The surface we are looking at belongs to an HdeA/HdeB family protein from Nitrobacteraceae. It consists of an extended loop with backbone available for hydrogen bonding, and a neighbouring helical patch where hydrophobic and polar side chains mix. The binder covering it is a nanobody.

Here is the target: MKTRLIGAVATLLLLGATANAQTVTIDMRAVKCSQYLAMTPATSDKFSAWMSGWFSYQTNRTFVDLALHEKNVANVKDWCRSHQQASVMEGLQTTLGPK

And here is the starting nanobody: QVQLVESGGGLVQPGGSLRLSCAASGSIISSYGMGWYRQAPGKQRELVAHITRTDLTAYADSVKGRFTISRDNAKNTVYLQMNSLKPEDTAVYYCNEDHGSDGDDLFGNYGKYGSWGQGTQVTVSS

Predicted structure:
Amino acid sequence: MKTRLIGAVATLLLLGATANAQTVTIDMRAVKCSQYLAMTPATSDKFSAWMSGWFSYQTNRTFVDLALHEKNVANVKDWCRSHQQASVMEGLQTTLGPK
Amino acid sequence: QVQLVESGGGLVQPGGSLRLSCAASGSIISSYGMGWYRQAPGKQRELVAHITRTDLTAYADSVKGRFTISRDNAKNTVYLQMNSLKPEDTAVYYCNEDHGSDGDDLFGNYGKYGSWGQGTQVTVSS
């Protein structure tokens, strides 16, 4: 009768209890124009799509005009070139906001 | 061939502060996303803070407002300023150079691929 091997199994069970619910976040309001303009094309496209969705939420729309999206991105980037220390969200409101 | 060496860990009382450093060699950190991870005994390694190539930062909710990741590209070094330390911050802290993204990715899977340091122990105990 030997219980020493059971101790090794208990150690394994302790490792299985290590899950945690840590959420990692970034504040998208903190993204500056200078940072946006310096992004690689791949990251810039993802960020631009996220900003488009965030902005479109105010109108409860699920459709996107693909040509207008590209034009809006270009307009925000043009604004950003002369406002490098401003947030991109300021640029969105200024170039695409009401109205 | 990439080496990451953490330092600055130690024993500190609750409410105290520590500054961790991660000196890199064999790579140029300005080309990469960099991160700090921690692992408490019996727990999985978890992301604490990440900094992109363009210096955008992301934090675990449990450390937001208390910890600050930064880097000095001229010194090839990443830092973690840790303020208002709590007993639950007790862990081995690891530096990571992320090789699994283009260094800018805000939406990528950090820490799956890359180089890791040996870790530095942080203990918060009264």

Numbering runs sequentially along each chain, with no antibody scheme. Every structure and outcome here is computed rather than measured, with binding predicted from the score a model gives the interface.

At the start, the nanobody's framework and Y59 of CDR2 lie along the target's loop from Q22 to T25. Other CDR2 residues meet target I26, V31, Q35 and A38, while CDR3 reaches target M28, T40, T43, K46 and W50. Every swap is in the nanobody, and each variant is built on and compared with the best design so far, which I call the reference.

We begin in CDR2 with T54->N. The threonine rests against target A38, and its backbone hydrogen bonds to target Q35. The variant ranks lower. The model cannot place it with confidence, so we can only suspect that the more polar asparagine misses threonine's small nonpolar contact.

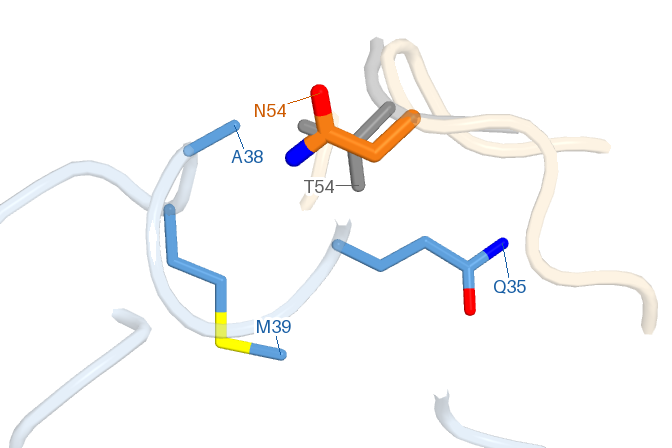
T54->N is shown with the old side chain in gray, the new one in orange, and target Q35, A38 and M39 in blue. In every panel, a dashed line is a polar contact in that particular model; only those that persist from model to model count as bonds in the text.

Over in CDR3, take D104->G. The aspartate hydrogen bonds to the backbone of target T40 and leans on target T43. By the score, glycine is inferior, and no reliable pose emerges. Removing the side chain presumably costs that bond and loosens the loop.

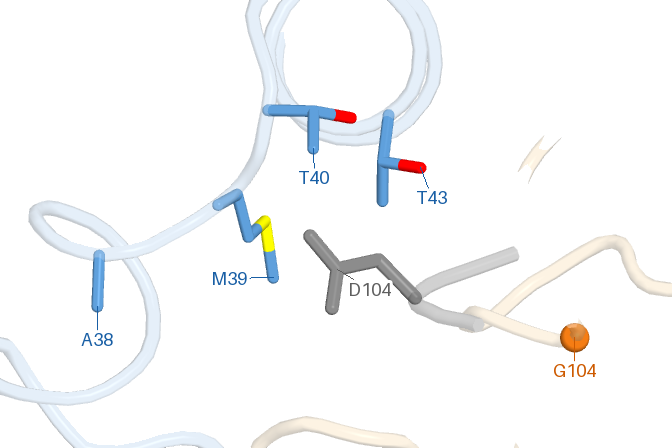
D104->G is laid onto the earlier pose, near target T40 and T43.

With D104->Y, the same contacts to target T40 and T43 are at stake. This variant also ranks lower, with its placement uncertain. A bulky, neutral ring is probably a poor substitute for a compact carboxylate next to the target's backbone.

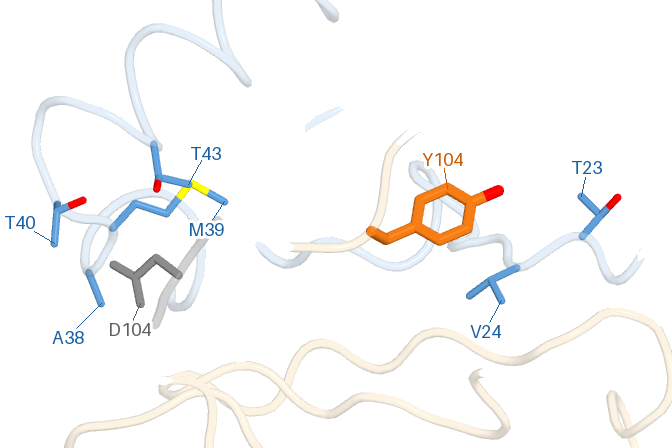
D104->Y is overlaid on the earlier pose, with target A38, M39, T40 and T43.

Now consider L56->T in CDR2, where leucine lies against target I26, V31 and Q35. The result is inferior by the score. There is no trustworthy pose to inspect, but a hydroxyl may be unwelcome among these largely nonpolar neighbours.

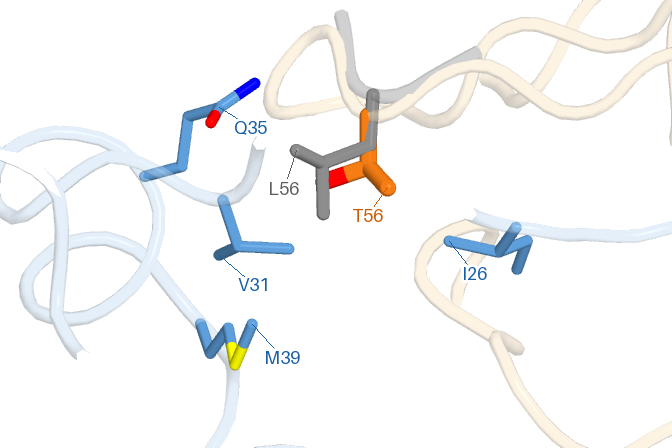
L56->T appears among target I26, V31, Q35 and M39.

D104->E adds one methylene to the acid that meets target T40 and T43. It ranks below the reference, which is still the starting design, and yields no dependable pose. Since the charge is unchanged, I infer that aspartate's shorter reach matters.

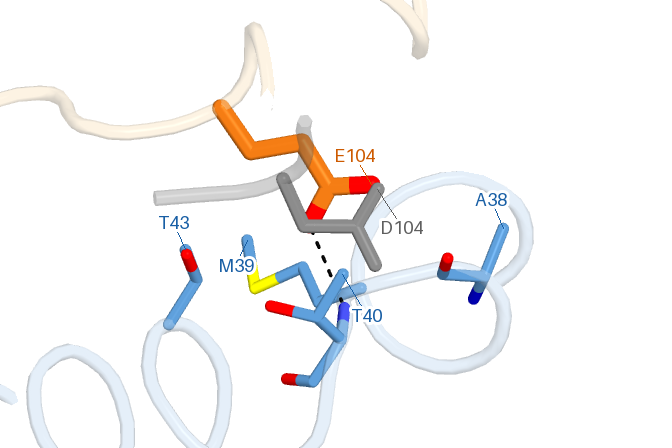
D104->E is shown beside target A38, M39, T40 and T43.

Three swaps now come together: T57->I, Y59->K and L106->M. The threonine only grazes target T25 and I26, the tyrosine pairs backbone to backbone with target T25, and the leucine touches target M28. This variant ranks higher and becomes the reference, carrying all three forward. The contacts at 57 and 59 are unchanged, while M106 reaches target I26 and F47 as well as M28. A flexible methionine filling that hydrophobic patch is a plausible reason, but we cannot credit any one swap.

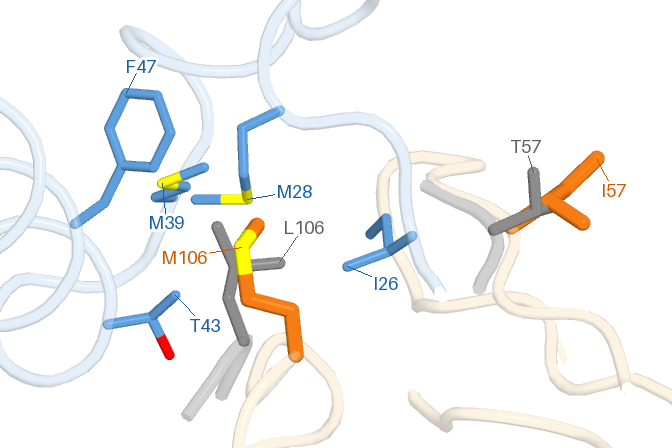
L106->M and T57->I are drawn with target I26, M28, M39, T43 and F47.

On this background we revisit T54->N, with threonine again touching target A38 and bonding through its backbone to target Q35. The two designs rank about level, so the reference stays. Asparagine keeps the backbone bond but loses the A38 contact, and the nanobody's R53 loses its hydrogen bond to the A38 backbone. The contacts don't explain why the swap costs less here than before.

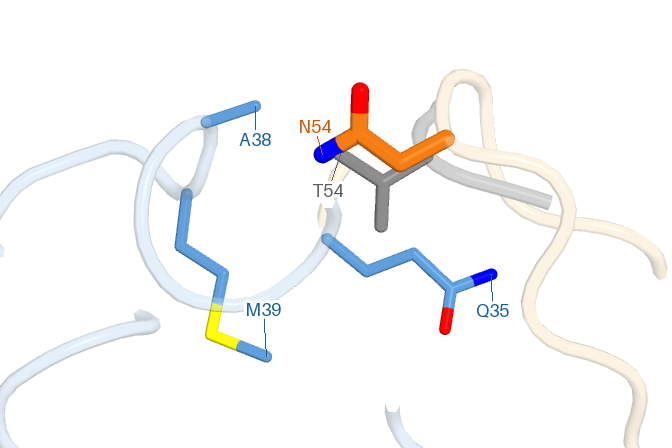
T54->N is seen next to target Q35, A38 and M39.

What about T54->L, replacing that same threonine beside target Q35 and A38? Leucine is superior by the score and joins the reference. The backbone bond survives, and the side chain now nestles against target Q35, A38 and M39. A longer aliphatic group likely covers nonpolar surface that threonine cannot reach.

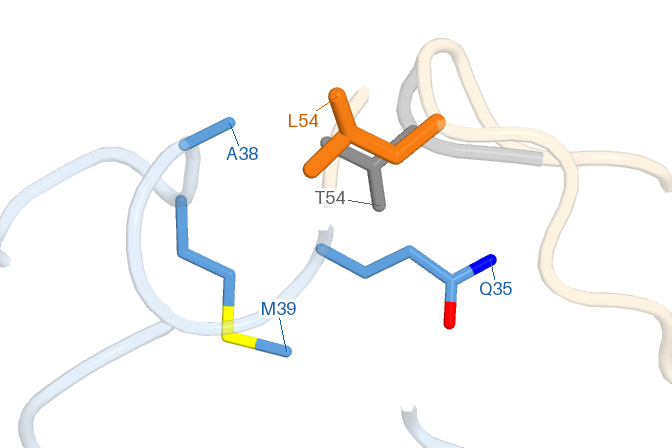
T54->L is shown against target Q35, A38 and M39.

We turn to F107->I in CDR3. In the reference, the ring sits against target M28, K46 and F47. The variant ranks lower. Isoleucine makes only a glancing contact with target V24, and the nanobody's M106 loses target M28. The broad ring seems to fill this site and help position its neighbour.

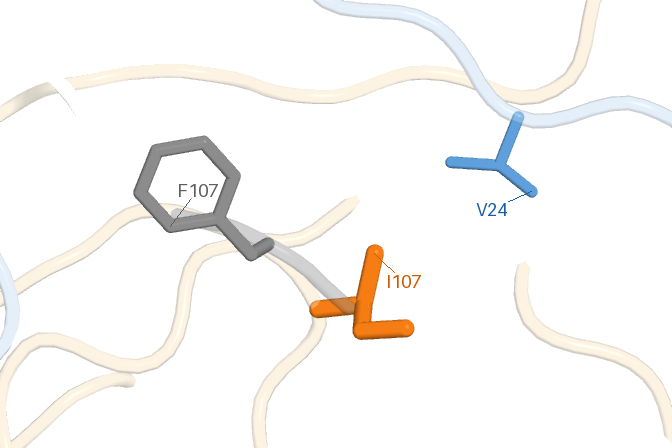
F107->I is shown near target V24, with the old binder laid onto the new pose.

Another variant combines I57->P, K59->Y and M106->L. Beforehand, I57 brushes target T25 and I26, K59 pairs with the T25 backbone, and M106 contacts target I26, M28 and F47. The score puts this combination lower. The backbone pairing persists and proline just skims I26, but L106 lacks the I26 contact. Elsewhere, the nanobody's D61 loses a hydrogen bond to target T25, and its D104 gains contact with target T40. Either thinner packing or proline's constraint on the backbone could be responsible.

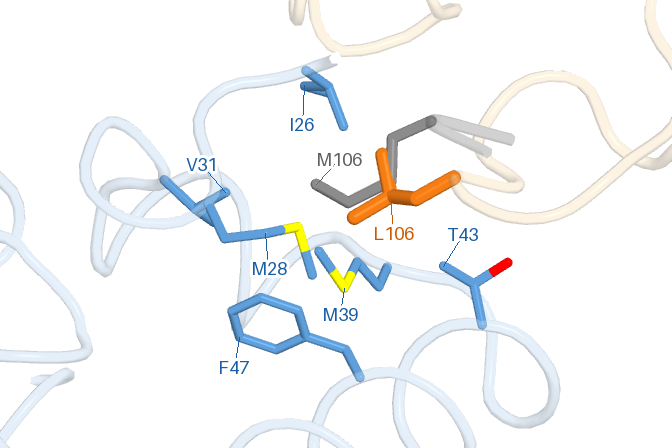
M106->L appears among target residues including I26, M28 and F47.

Now take L54->T, K59->Y and K112->L together. L54 covers target Q35, A38 and M39, K59 makes its backbone bond to target T25, and K112 in CDR3 has no lasting contact with the target. This variant ranks far lower, and the model settles on no convincing pose. Giving up L54 probably contributes, judging from the single swap there, but the other two may share the cost.

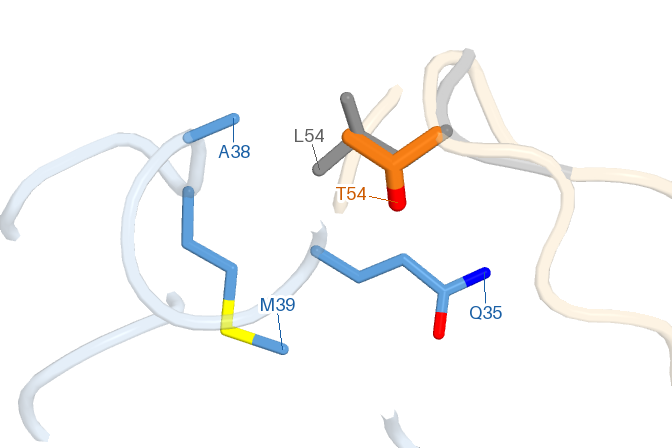
L54->T is laid onto the earlier pose beside target Q35, A38 and M39.

L56->V shortens a side chain that now touches target V31 and Q35. The variant is superior by the score, and valine is carried forward. It keeps only the Q35 contact, while the nanobody's A58 gains contact with target I26 and its D104 with target T40. Two hydrogen bonds disappear, from nanobody R53 to target A38 and from nanobody D102 to target T40. Perhaps the smaller residue lets its neighbours settle closer. Similarly sized threonine ranked lower on the starting background, which suggests that staying nonpolar matters too.

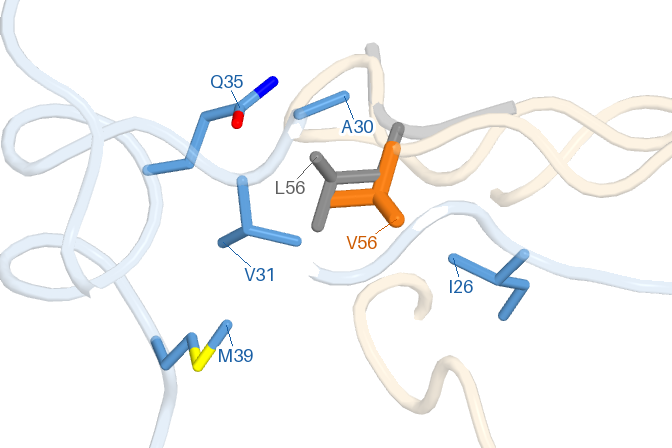
L56->V is drawn with target I26, A30, V31, Q35 and M39.

Within CDR3, we have D104->Y, M106->Y and F107->A. The aspartate by now hydrogen bonds to both target T40 and T43, and the other two between them cover target I26, M28, K46 and F47. By the score this variant is far inferior, and it has no reliable pose. It probably disrupts a polar anchor and a hydrophobic one at once, though we cannot divide the loss among the swaps.

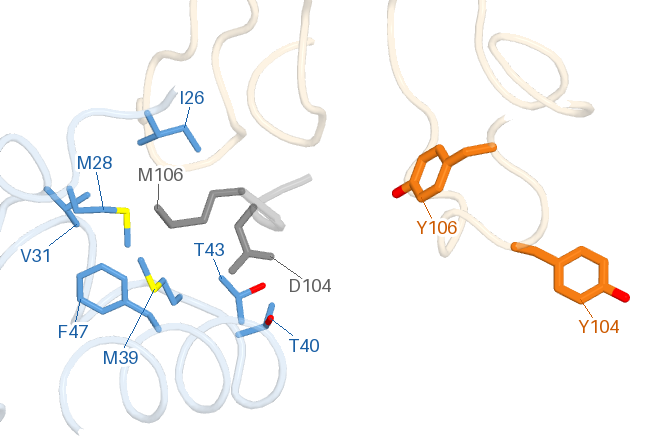
M106->Y and D104->Y are overlaid on the earlier pose, with target I26, M28, T40, T43 and F47.

L54->F puts a ring where leucine touches target A38 and M39 and bonds through its backbone to target Q35. It ranks far below the reference. Phenylalanine still contacts A38 and M39, but the Q35 bond is gone. In CDR3, D102 loses contact with target T40, and D104 loses both its hydrogen bonds to that residue. The ring may be too bulky, shifting the nanobody enough to disturb a second loop.

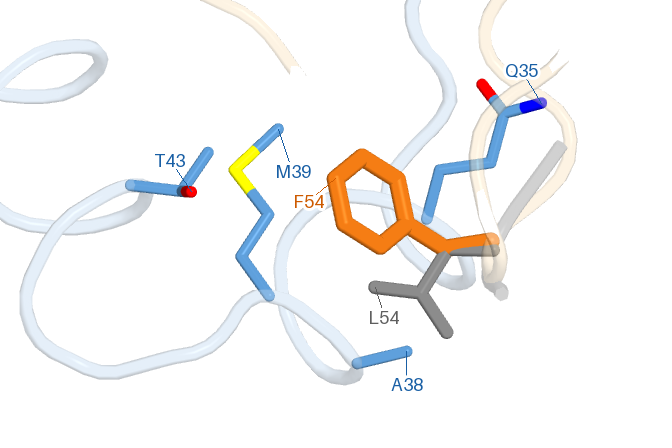
L54->F is shown beside target Q35, A38, M39 and T43.

With D105->S, we change the aspartate that forms a salt bridge with target K46. The ranking is essentially unchanged, and the reference keeps aspartate. Serine hardly reaches target T43. Meanwhile, nanobody D102 regains its hydrogen bond to target T40, M106 picks up target T43, and F107 loses target F47. Either the salt bridge is worth little, or these adjustments offset its loss.

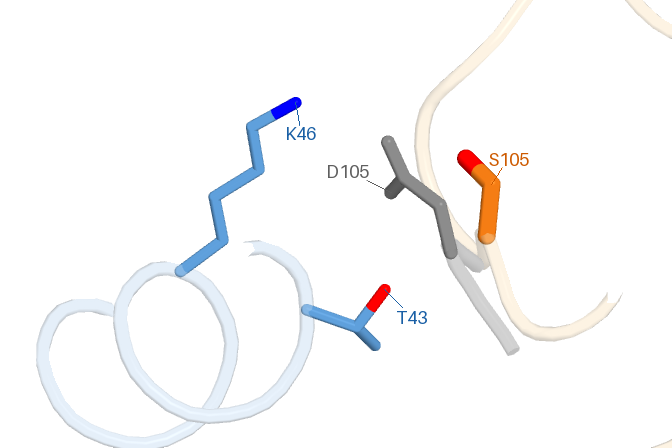
D105->S appears with target T43 and K46.

D105->Q replaces that same partner of target K46 with a longer, neutral amide. This one ranks about even with the reference and is not kept. Glutamine only grazes target T43, while nanobody R53 and D102 recover their hydrogen bonds to target A38 and T40, and V56 meets target I26. Again the salt bridge looks dispensable, as charge pairs exposed to water often are.

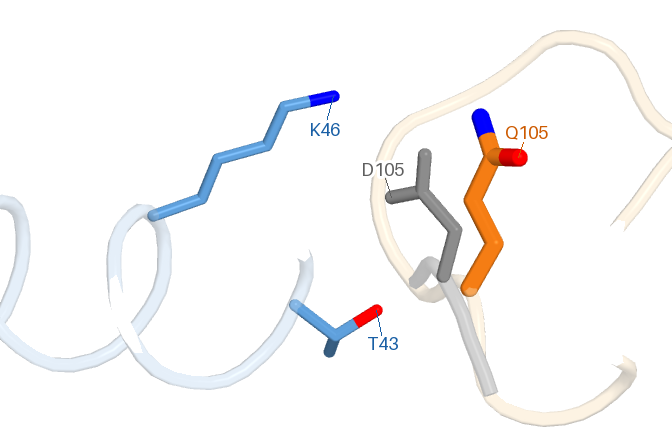
D105->Q is seen near target T43 and K46.

Consider L54->G, I57->T and D104->S. The leucine engages target Q35, A38 and M39, the isoleucine lightly touches target T25 and I26, and the aspartate bonds to target T40 and T43. The variant ranks far lower and cannot be placed confidently. Trimming the side chains at 54 and 104 plausibly removes support from both loops, although no swap is isolated here.

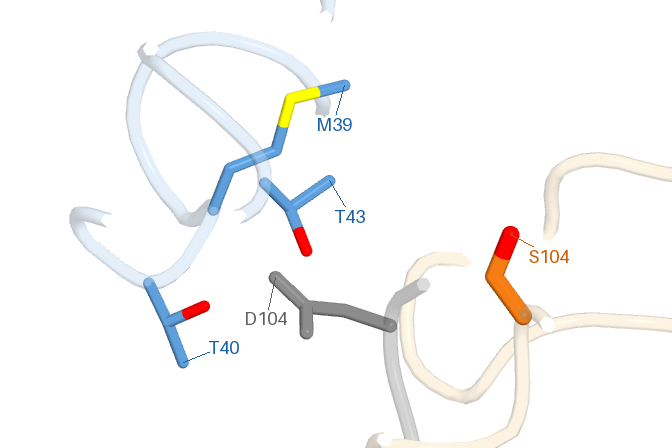
D104->S is laid onto the earlier pose, next to target M39, T40 and T43.

Then there is L54->F with D55->Y and D105->E. Both L54 and D55 make backbone hydrogen bonds to target Q35, L54 also touches target A38 and M39, and D105 pairs with target K46. The combination is far inferior by the score. Y55 keeps its Q35 bond, whereas F54 loses its own and lies against target A38, M39 and T43. E105 only brushes T43, and nanobody V56 gains target I26. The nanobody's D104 takes over the salt bridge to target K46 and gives up its bonds to target T40, which D102 also leaves. This echoes L54->F alone, so the ring is a likely contributor.

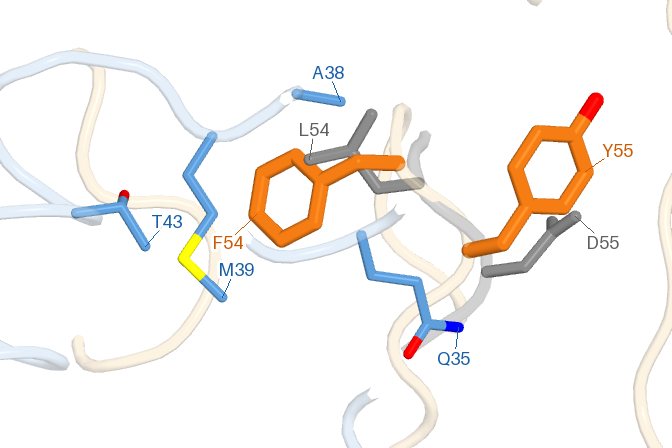
L54->F and D55->Y are drawn with target Q35, A38, M39 and T43.

The best design overall therefore carries T54->L, L56->V, T57->I, Y59->K and L106->M. It ranks far higher than the start, and the model has moderate confidence in its predicted interface.

Here is its sequence: QVQLVESGGGLVQPGGSLRLSCAASGSIISSYGMGWYRQAPGKQRELVAHITRLDVIAKADSVKGRFTISRDNAKNTVYLQMNSLKPEDTAVYYCNEDHGSDGDDMFGNYGKYGSWGQGTQVTVSS

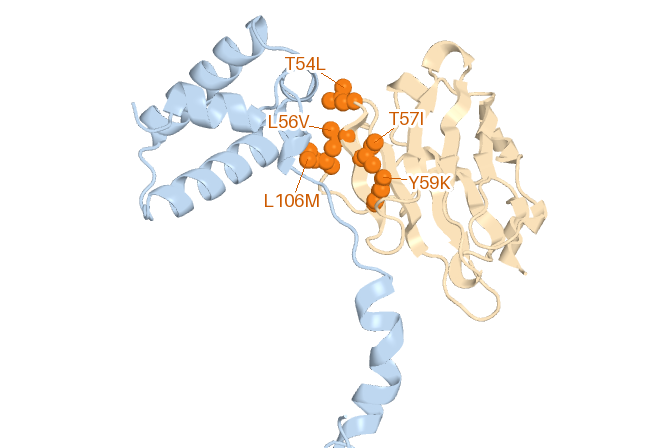
The whole final complex shows the target in pale blue and the binder in pale orange, with side chains that differ from the start as orange spheres.

So what does this target want from a binder? Along its extended loop, the modelled interface uses backbone pairing, from nanobody K59 and D61 to target T25 and T23. Framework residues E46, L47 and K64 add contacts there, though no swap tests them.

In CDR2, the predictions favor aliphatic side chains of a particular size. That means leucine at 54, against target A38 and M39, and a small nonpolar valine at 56, beside target Q35. In CDR3, they favor aspartate at 104 for its hydrogen bonds to target T40 and T43, and phenylalanine at 107 against target M28, K46 and F47. Methionine at 106 appears to suit the hydrophobic patch of target I26, M28 and F47, although its benefit is never separated from that of I57 and K59. Position 105 is more forgiving, accepting serine or glutamine with little change.

For predicted binding, the things to avoid are a bulky ring at 54, a polar threonine at 56, giving up the ring at 107, and replacing the aspartate at 104, even with glutamate.